# Minibinder replacements against a peptidylprolyl isomerase

The target was a peptidylprolyl isomerase from the leotiomyceta fungi, possibly a single domain of it, and the binder was a 67-residue minibinder. All structures and binding changes came from a computational model, and none was measured.

Target sequence: MGVTKQLISPGNGTDKPKQGDTITMEYTGTLYDQNAPDNKGKQFDSSVGRGDFQTKIGVGQVIRGWDEGVLSADGGMTLGEKCRLTITGDYAYGSRGFPGLIPPNATLVFDVQLKGINSKMM

Starting design: DESIEEKIERIAREAFRAHRAGDMSKQDLESWLHLLRFLAEENGLRLRVRFEDGGKTMILSVEPLSQ

Co-folded model of the target and the binder:
Amino acid sequence: MGVTKQLISPGNGTDKPKQGDTITMEYTGTLYDQNAPDNKGKQFDSSVGRGDFQTKIGVGQVIRGWDEGVLSADGGMTLGEKCRLTITGDYAYGSRGFPGLIPPNATLVFDVQLKGINSKMM
Amino acid sequence: DESIEEKIERIAREAFRAHRAGDMSKQDLESWLHLLRFLAEENGLRLRVRFEDGGKTMILSVEPLSQ
């Protein structure tokens, strides 16, 4: 399965990040819960209130579901786009999970907004 | 009883040891360090990590977010 993307709000439709770009993202990560609204269970991570997150994309500095979700899913994100990435465990934290926060093999749900690509900001 | 600072440092060092042993990829180590930074901030702390000796040594510190 890997990663699936649900569009929340469109971006500018033209500016897409490429492998190796530095992106600026706002995000909230939750555990998948099939019984919760939008499948968003317990929060394990968020940039909200802490300043936006910057990372190189497509180079393994983040979980695989982000690398593929940002660059490839549904043709890739564009600047300003908000989407929901549902990421299976093997594209996230795997069988190891993270003690006390992410169970083994957990599917994760990330609401993300692409706020910048290198120096180009929304 | 282990303080939150000691817990964060312990988990970071355990992840690094697993990485050095070939049981955890560099990508997985970076993802764990990211979550540890988030956990630190939720507890009023800042985790700083630096690698030396071609990645064979990890230097870390945990300090209060406030001055």

The binder rested on the target mainly through its second helix. Binder Q27 lay against a target loop at G60 and V62, while binder S31, W32, L35 and L36 covered a largely aromatic patch around target Y93 and F98. Binder H34 hydrogen-bonded to target Y27 and D45, and binder F38 and E41 reached target R50. In the loop before the helix, binder D23 and M24 met target R96.

## Step 1: W32→Y

W32→Y, in the second helix, was predicted to weaken binding relative to the starting design. Tryptophan had lain against target Y93, R96, F98 and P99 and hydrogen-bonded to the G97 backbone. The variant could not be placed reliably, but its smaller ring may have covered this patch less well.

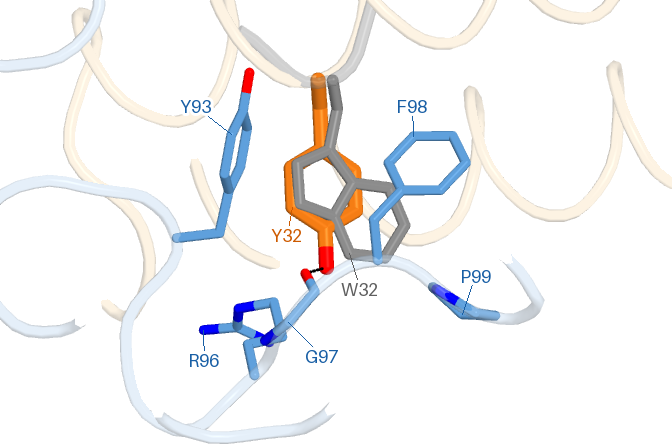
W32→Y, with the old side chain in gray, the new one in orange and target Y93, R96, G97, F98 and P99 in blue. Here and below, any dashes link polar atoms that lie close in one sampled model; a bond that most other predictions lack is treated as absent in the text.

## Step 2: L36→Q

Predicted binding weakened sharply with L36→Q. Leucine, one turn beyond W32, had rested on target F98, and the variant's position was uncertain. A polar amide was probably a poor partner for that hydrophobic ring.

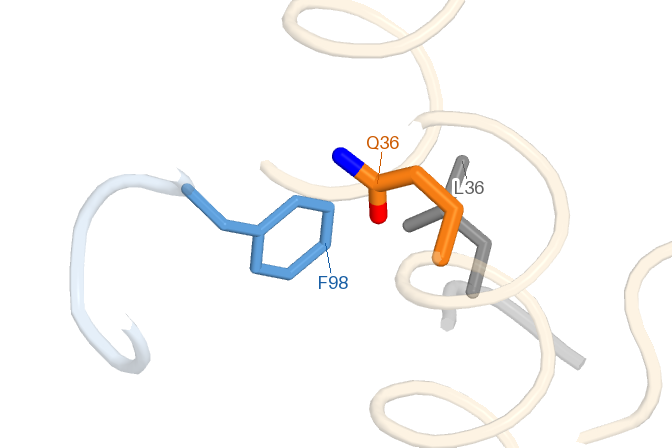
L36→Q beside target F98.

## Step 3: F38→W

F38→W left predicted binding about the same and was not kept. Tryptophan retained phenylalanine's contacts with target F44, D45, S46 and R50 and also reached L101. There seemed to be room for a larger ring, but little to gain from it.

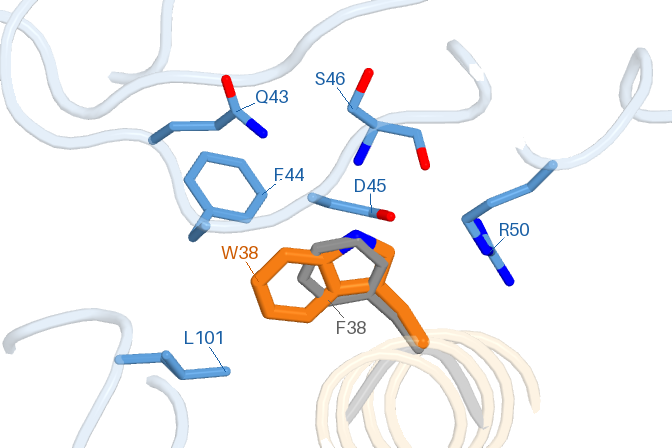
F38→W among target F44, D45, S46, R50 and L101.

## Step 4: F38→L

At the same position, F38→L was predicted to weaken binding greatly. The model found no dependable arrangement for this complex. Branched leucine may have been unable to reproduce the ring's broad contact with target F44, D45, S46 and R50.

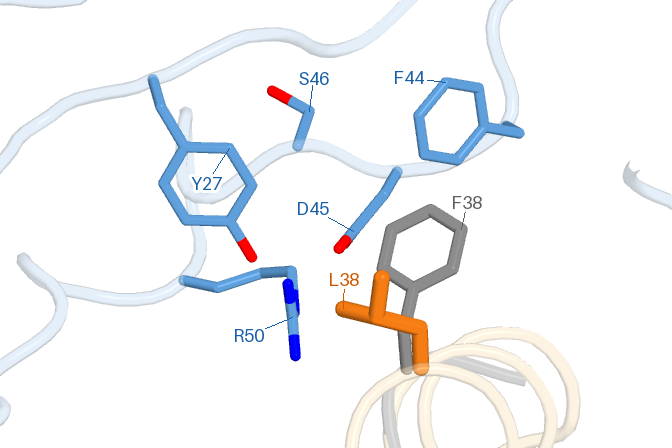
F38→L overlaid on the earlier pose, near target F44, D45, S46 and R50.

## Step 5: W32→L

Computed binding was far weaker with W32→L, and the new contacts could not be established. Leucine has neither an aromatic face for the patch around target Y93 and F98 nor a side-chain donor for the G97 backbone. Either loss could have mattered.

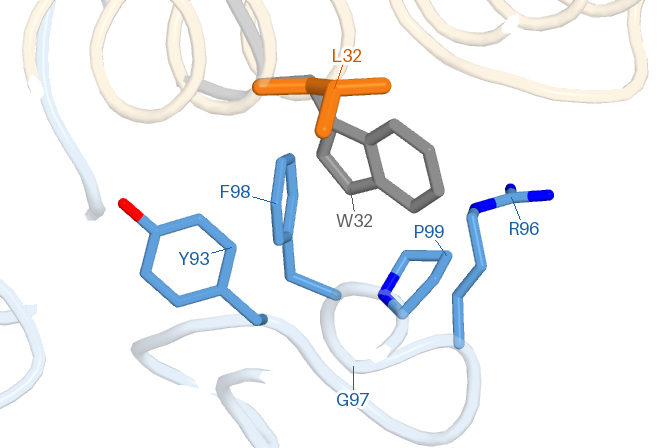
W32→L overlaid on the earlier pose, near target Y93, G97 and F98.

## Step 6: Q27→R

Q27→R was predicted to strengthen binding greatly, and this variant became the running best. Glutamine, early in the second helix, had touched target G60 and V62 and hydrogen-bonded to the V62 backbone. Arginine preserved those interactions, extended along target I63 and R64, and formed a salt bridge with D67. Its length and guanidinium group probably let it serve the backbone and the acid at once.

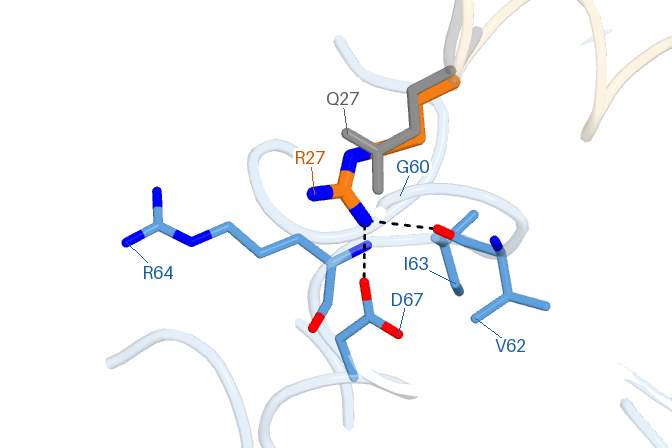
Q27→R with target G60, V62, I63, R64 and D67.

## Step 7: M24→E

The loop replacement M24→E weakened modelled binding markedly. Methionine had leaned on target R96. Although glutamate might have paired with that arginine, no trustworthy pose emerged, suggesting that nonpolar contact was worth more here than an opposite charge.

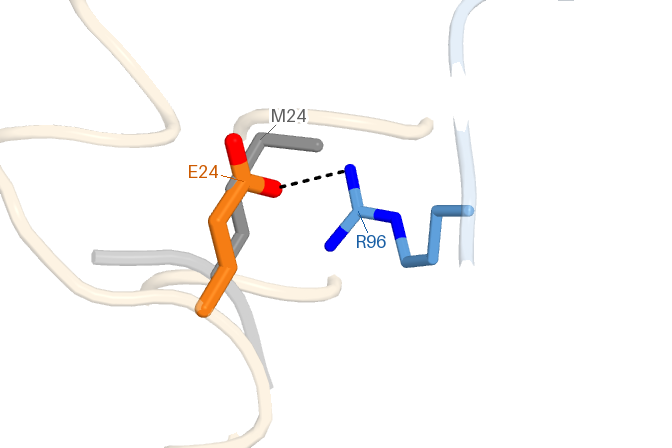
M24→E beside target R96.

## Step 8: R27→F

With R27→F, binding was expected to weaken greatly. The variant's placement was unresolved, but a phenyl ring could supply neither arginine's salt bridge to target D67 nor a side-chain hydrogen bond to the V62 backbone. Bulk alone was apparently insufficient.

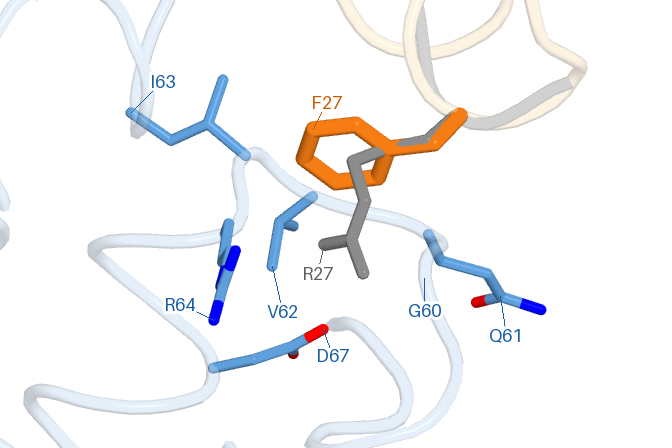
R27→F overlaid on the earlier pose, near target V62, R64 and D67.

## Step 9: F38→L

F38→L, now tried alongside R27, again weakened predicted binding by a large margin. Leucine touched only target D45, giving up the ring's contacts with F44, S46 and R50, and binder R27 no longer lay against target V62. The likely problem was that leucine lost contact area without offering polar interactions in return.

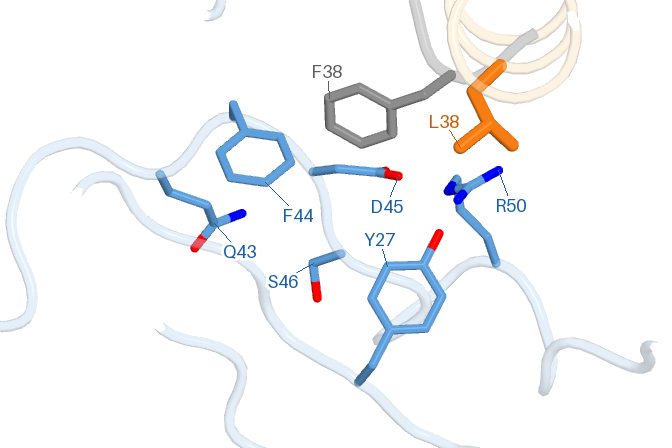
F38→L with target F44, D45, S46 and R50.

## Step 10: F38→S

F38→S was predicted to strengthen binding and joined R27 in the running best. Serine exchanged the ring's packing for hydrogen bonds to target D45 and R50. A small hydroxyl seemed to suit these charged residues better than a nonpolar cover did. The gain came even though binder E42 now sat near the like charge of target D45.

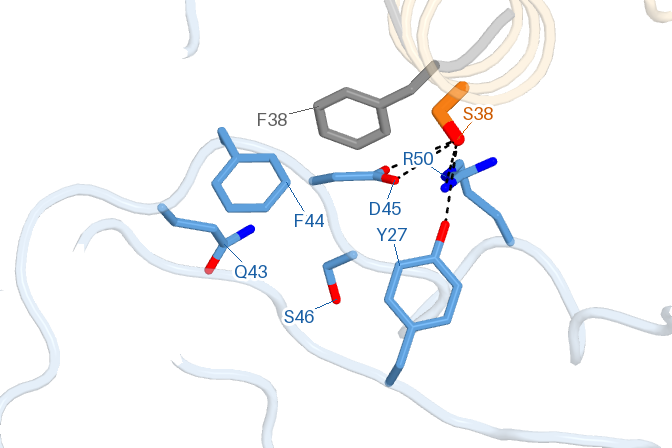
F38→S with target F44, D45, S46 and R50.

## Step 11: L36→F

Modelled binding became much weaker after L36→F. Leucine had fitted against target F98, whereas the variant had no well-defined binding mode. Together with the glutamine result, this suggested that the position needed both nonpolar character and a size or shape close to leucine's.

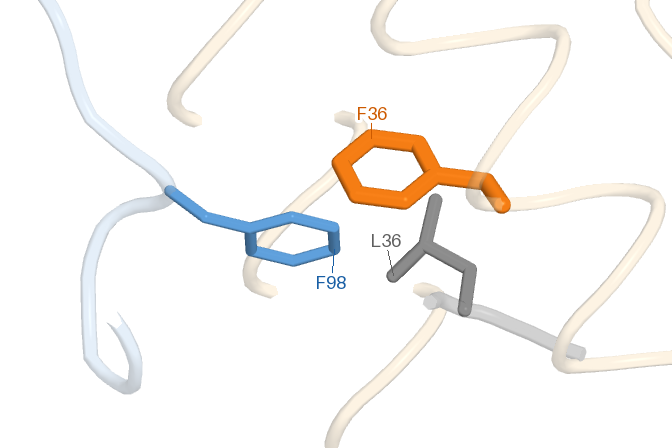
L36→F beside target F98.

## Step 12: S38→E

S38→E was predicted to weaken binding severely. Serine had hydrogen-bonded to both target D45 and R50, and the variant could not be positioned with confidence. Any attraction to R50 may have been outweighed by bringing a longer, negative side chain close to D45.

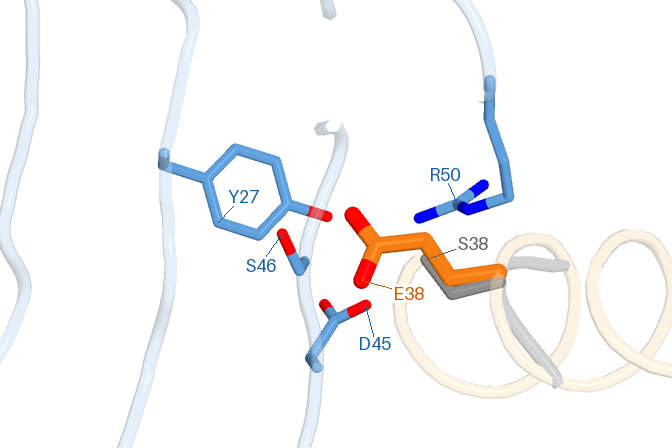
S38→E overlaid on the earlier pose, near target D45, S46 and R50.

## Step 13: W32→Y

Repeated with R27 and S38 present, W32→Y made little difference to predicted binding, so tryptophan stayed. Tyrosine held the same contacts with target Y93, R96, F98 and P99, kept the hydrogen bond to the G97 backbone, and also lay against G97. Another aromatic donor could apparently serve in this setting, though the contacts did not explain the contrast with step 1.

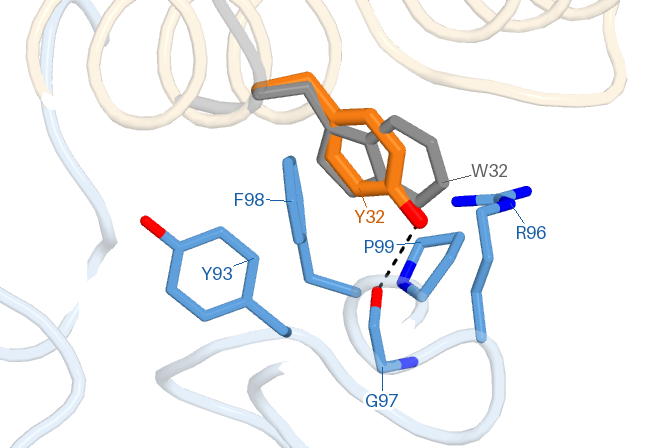
W32→Y among target Y93, R96, G97, F98 and P99.

## Step 14: E42→M

Computed binding held roughly steady with E42→M, which was not carried forward. The replacement, late in the second helix, removed the negative charge near target D45, but methionine only grazed target R50. Neither the old repulsion nor the new contact seemed to count for much.

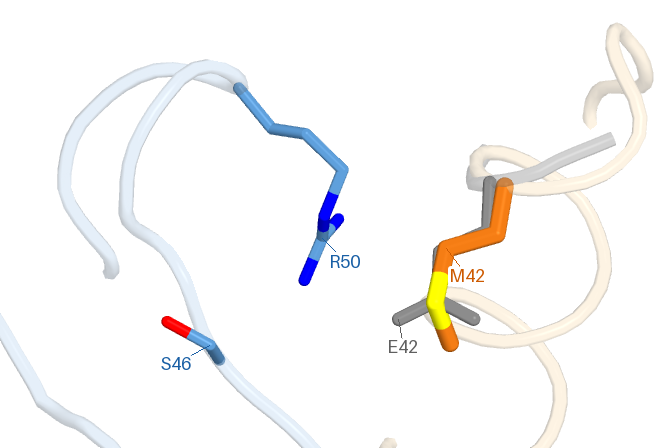
E42→M near target S46 and R50.

## Step 15: E41→D

E41→D had no appreciable effect on predicted binding, and glutamate was retained. Aspartate preserved the salt bridge with target R50 and also rested against that residue. The pairing appeared to tolerate either length of acidic side chain.

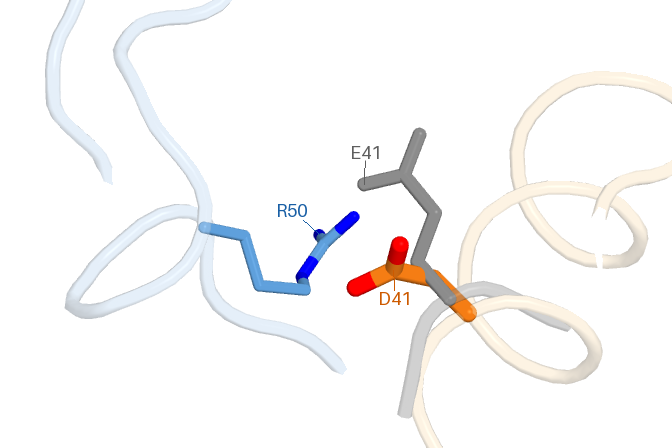
E41→D beside target R50.

## Step 16: R27→K

The model predicted that R27→K would weaken binding greatly. Arginine had linked the target's V62 backbone and D67 while lying along G60, I63 and R64, and the lysine variant gave no reliable geometry. Lysine kept the charge, but its shorter reach and single amino group probably could not reproduce that network.

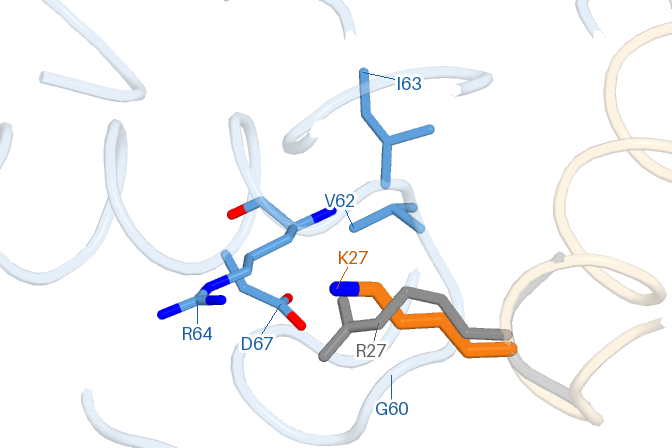
R27→K overlaid on the earlier pose, near target V62, R64 and D67.

## Step 17: L60→M

L60→M, in the binder's second strand, left expected binding essentially unchanged and was not adopted. Neither side chain made consistent contact with the target, which fitted a neutral result for a conservative replacement.

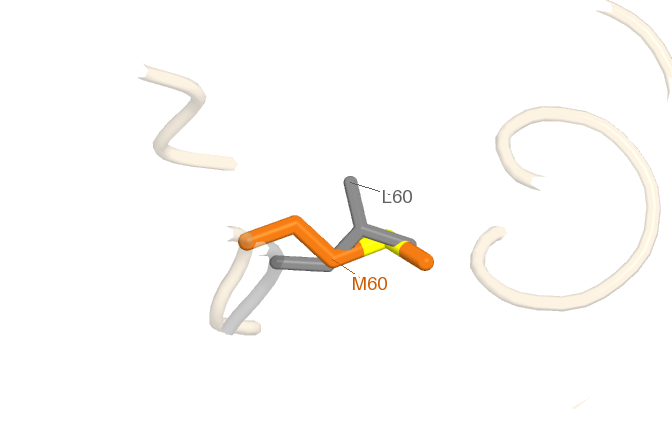
L60→M, with no target residue close enough to be drawn.

## Step 18: S31→I

S31→I was predicted to weaken binding. Serine, in the second helix, had touched target Y93 and hydrogen-bonded to the I63 backbone. Isoleucine lay against target V62, I63 and Y93 but lost that bond. Nearby, binder R27 lost contact with target I63, binder E30 with target Q61, and binder L35 traded target F44 for L101. The missing hydroxyl and the disturbed neighbours may both have contributed.

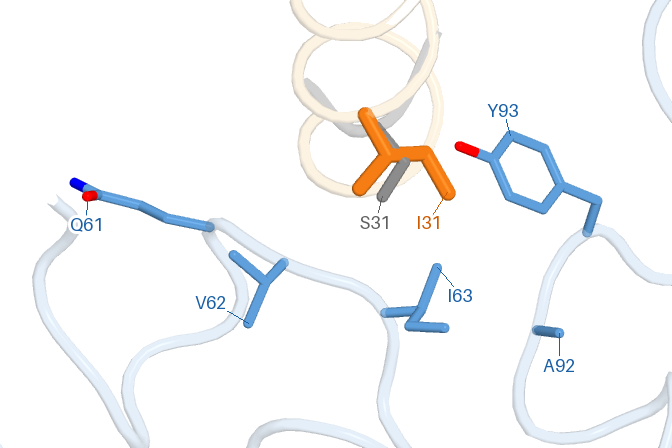
S31→I with target Q61, V62, I63 and Y93.

## Step 19: W32→L

W32→L, this time alongside R27 and S38, again made predicted binding far weaker. No credible pose replaced tryptophan's fit against target Y93, R96, F98 and P99. Since tyrosine fared better than leucine in both settings, the site probably needed a ring, a donor for the target G97 backbone, or both.

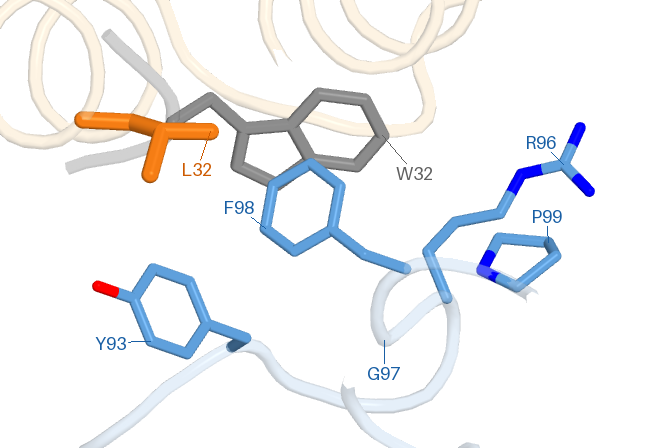
W32→L overlaid on the earlier pose, near target Y93, G97 and F98.

## The final design and what the target favors

The best design overall carried Q27→R/F38→S and was predicted to bind far more strongly than the start.

Final design: DESIEEKIERIAREAFRAHRAGDMSKRDLESWLHLLRSLAEENGLRLRVRFEDGGKTMILSVEPLSQ

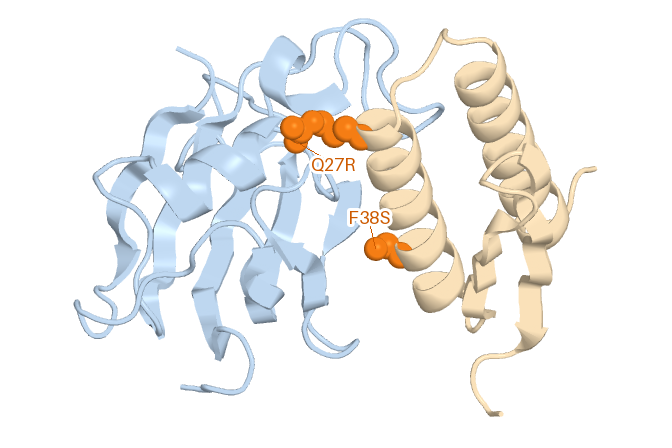
The final complex, with the target in pale blue, the binder in pale orange and the Q27→R/F38→S side chains as orange spheres.

The predictions favor a helix with a hydrophobic middle and polar anchors on either side. Around target Y93 and F98, they favor an aromatic hydrogen-bond donor at binder position 32, most dependably tryptophan, and leucine at 36. The preferred anchors are arginine at 27, reaching target D67 and the V62 backbone, and serine at 38, bridging target D45 and R50. Support comes from serine at 31 by the target I63 backbone, methionine at 24 against target R96, and either acid at 41 facing target R50. Binder H34 and L35 also sit centrally in the interface, but were never varied.

The predictions argue against lysine or phenylalanine at binder position 27, isoleucine at 31, leucine at 32 or 38, and glutamine or phenylalanine at 36. They also disfavor glutamate at 24 or 38, even though each position lies beside a target arginine.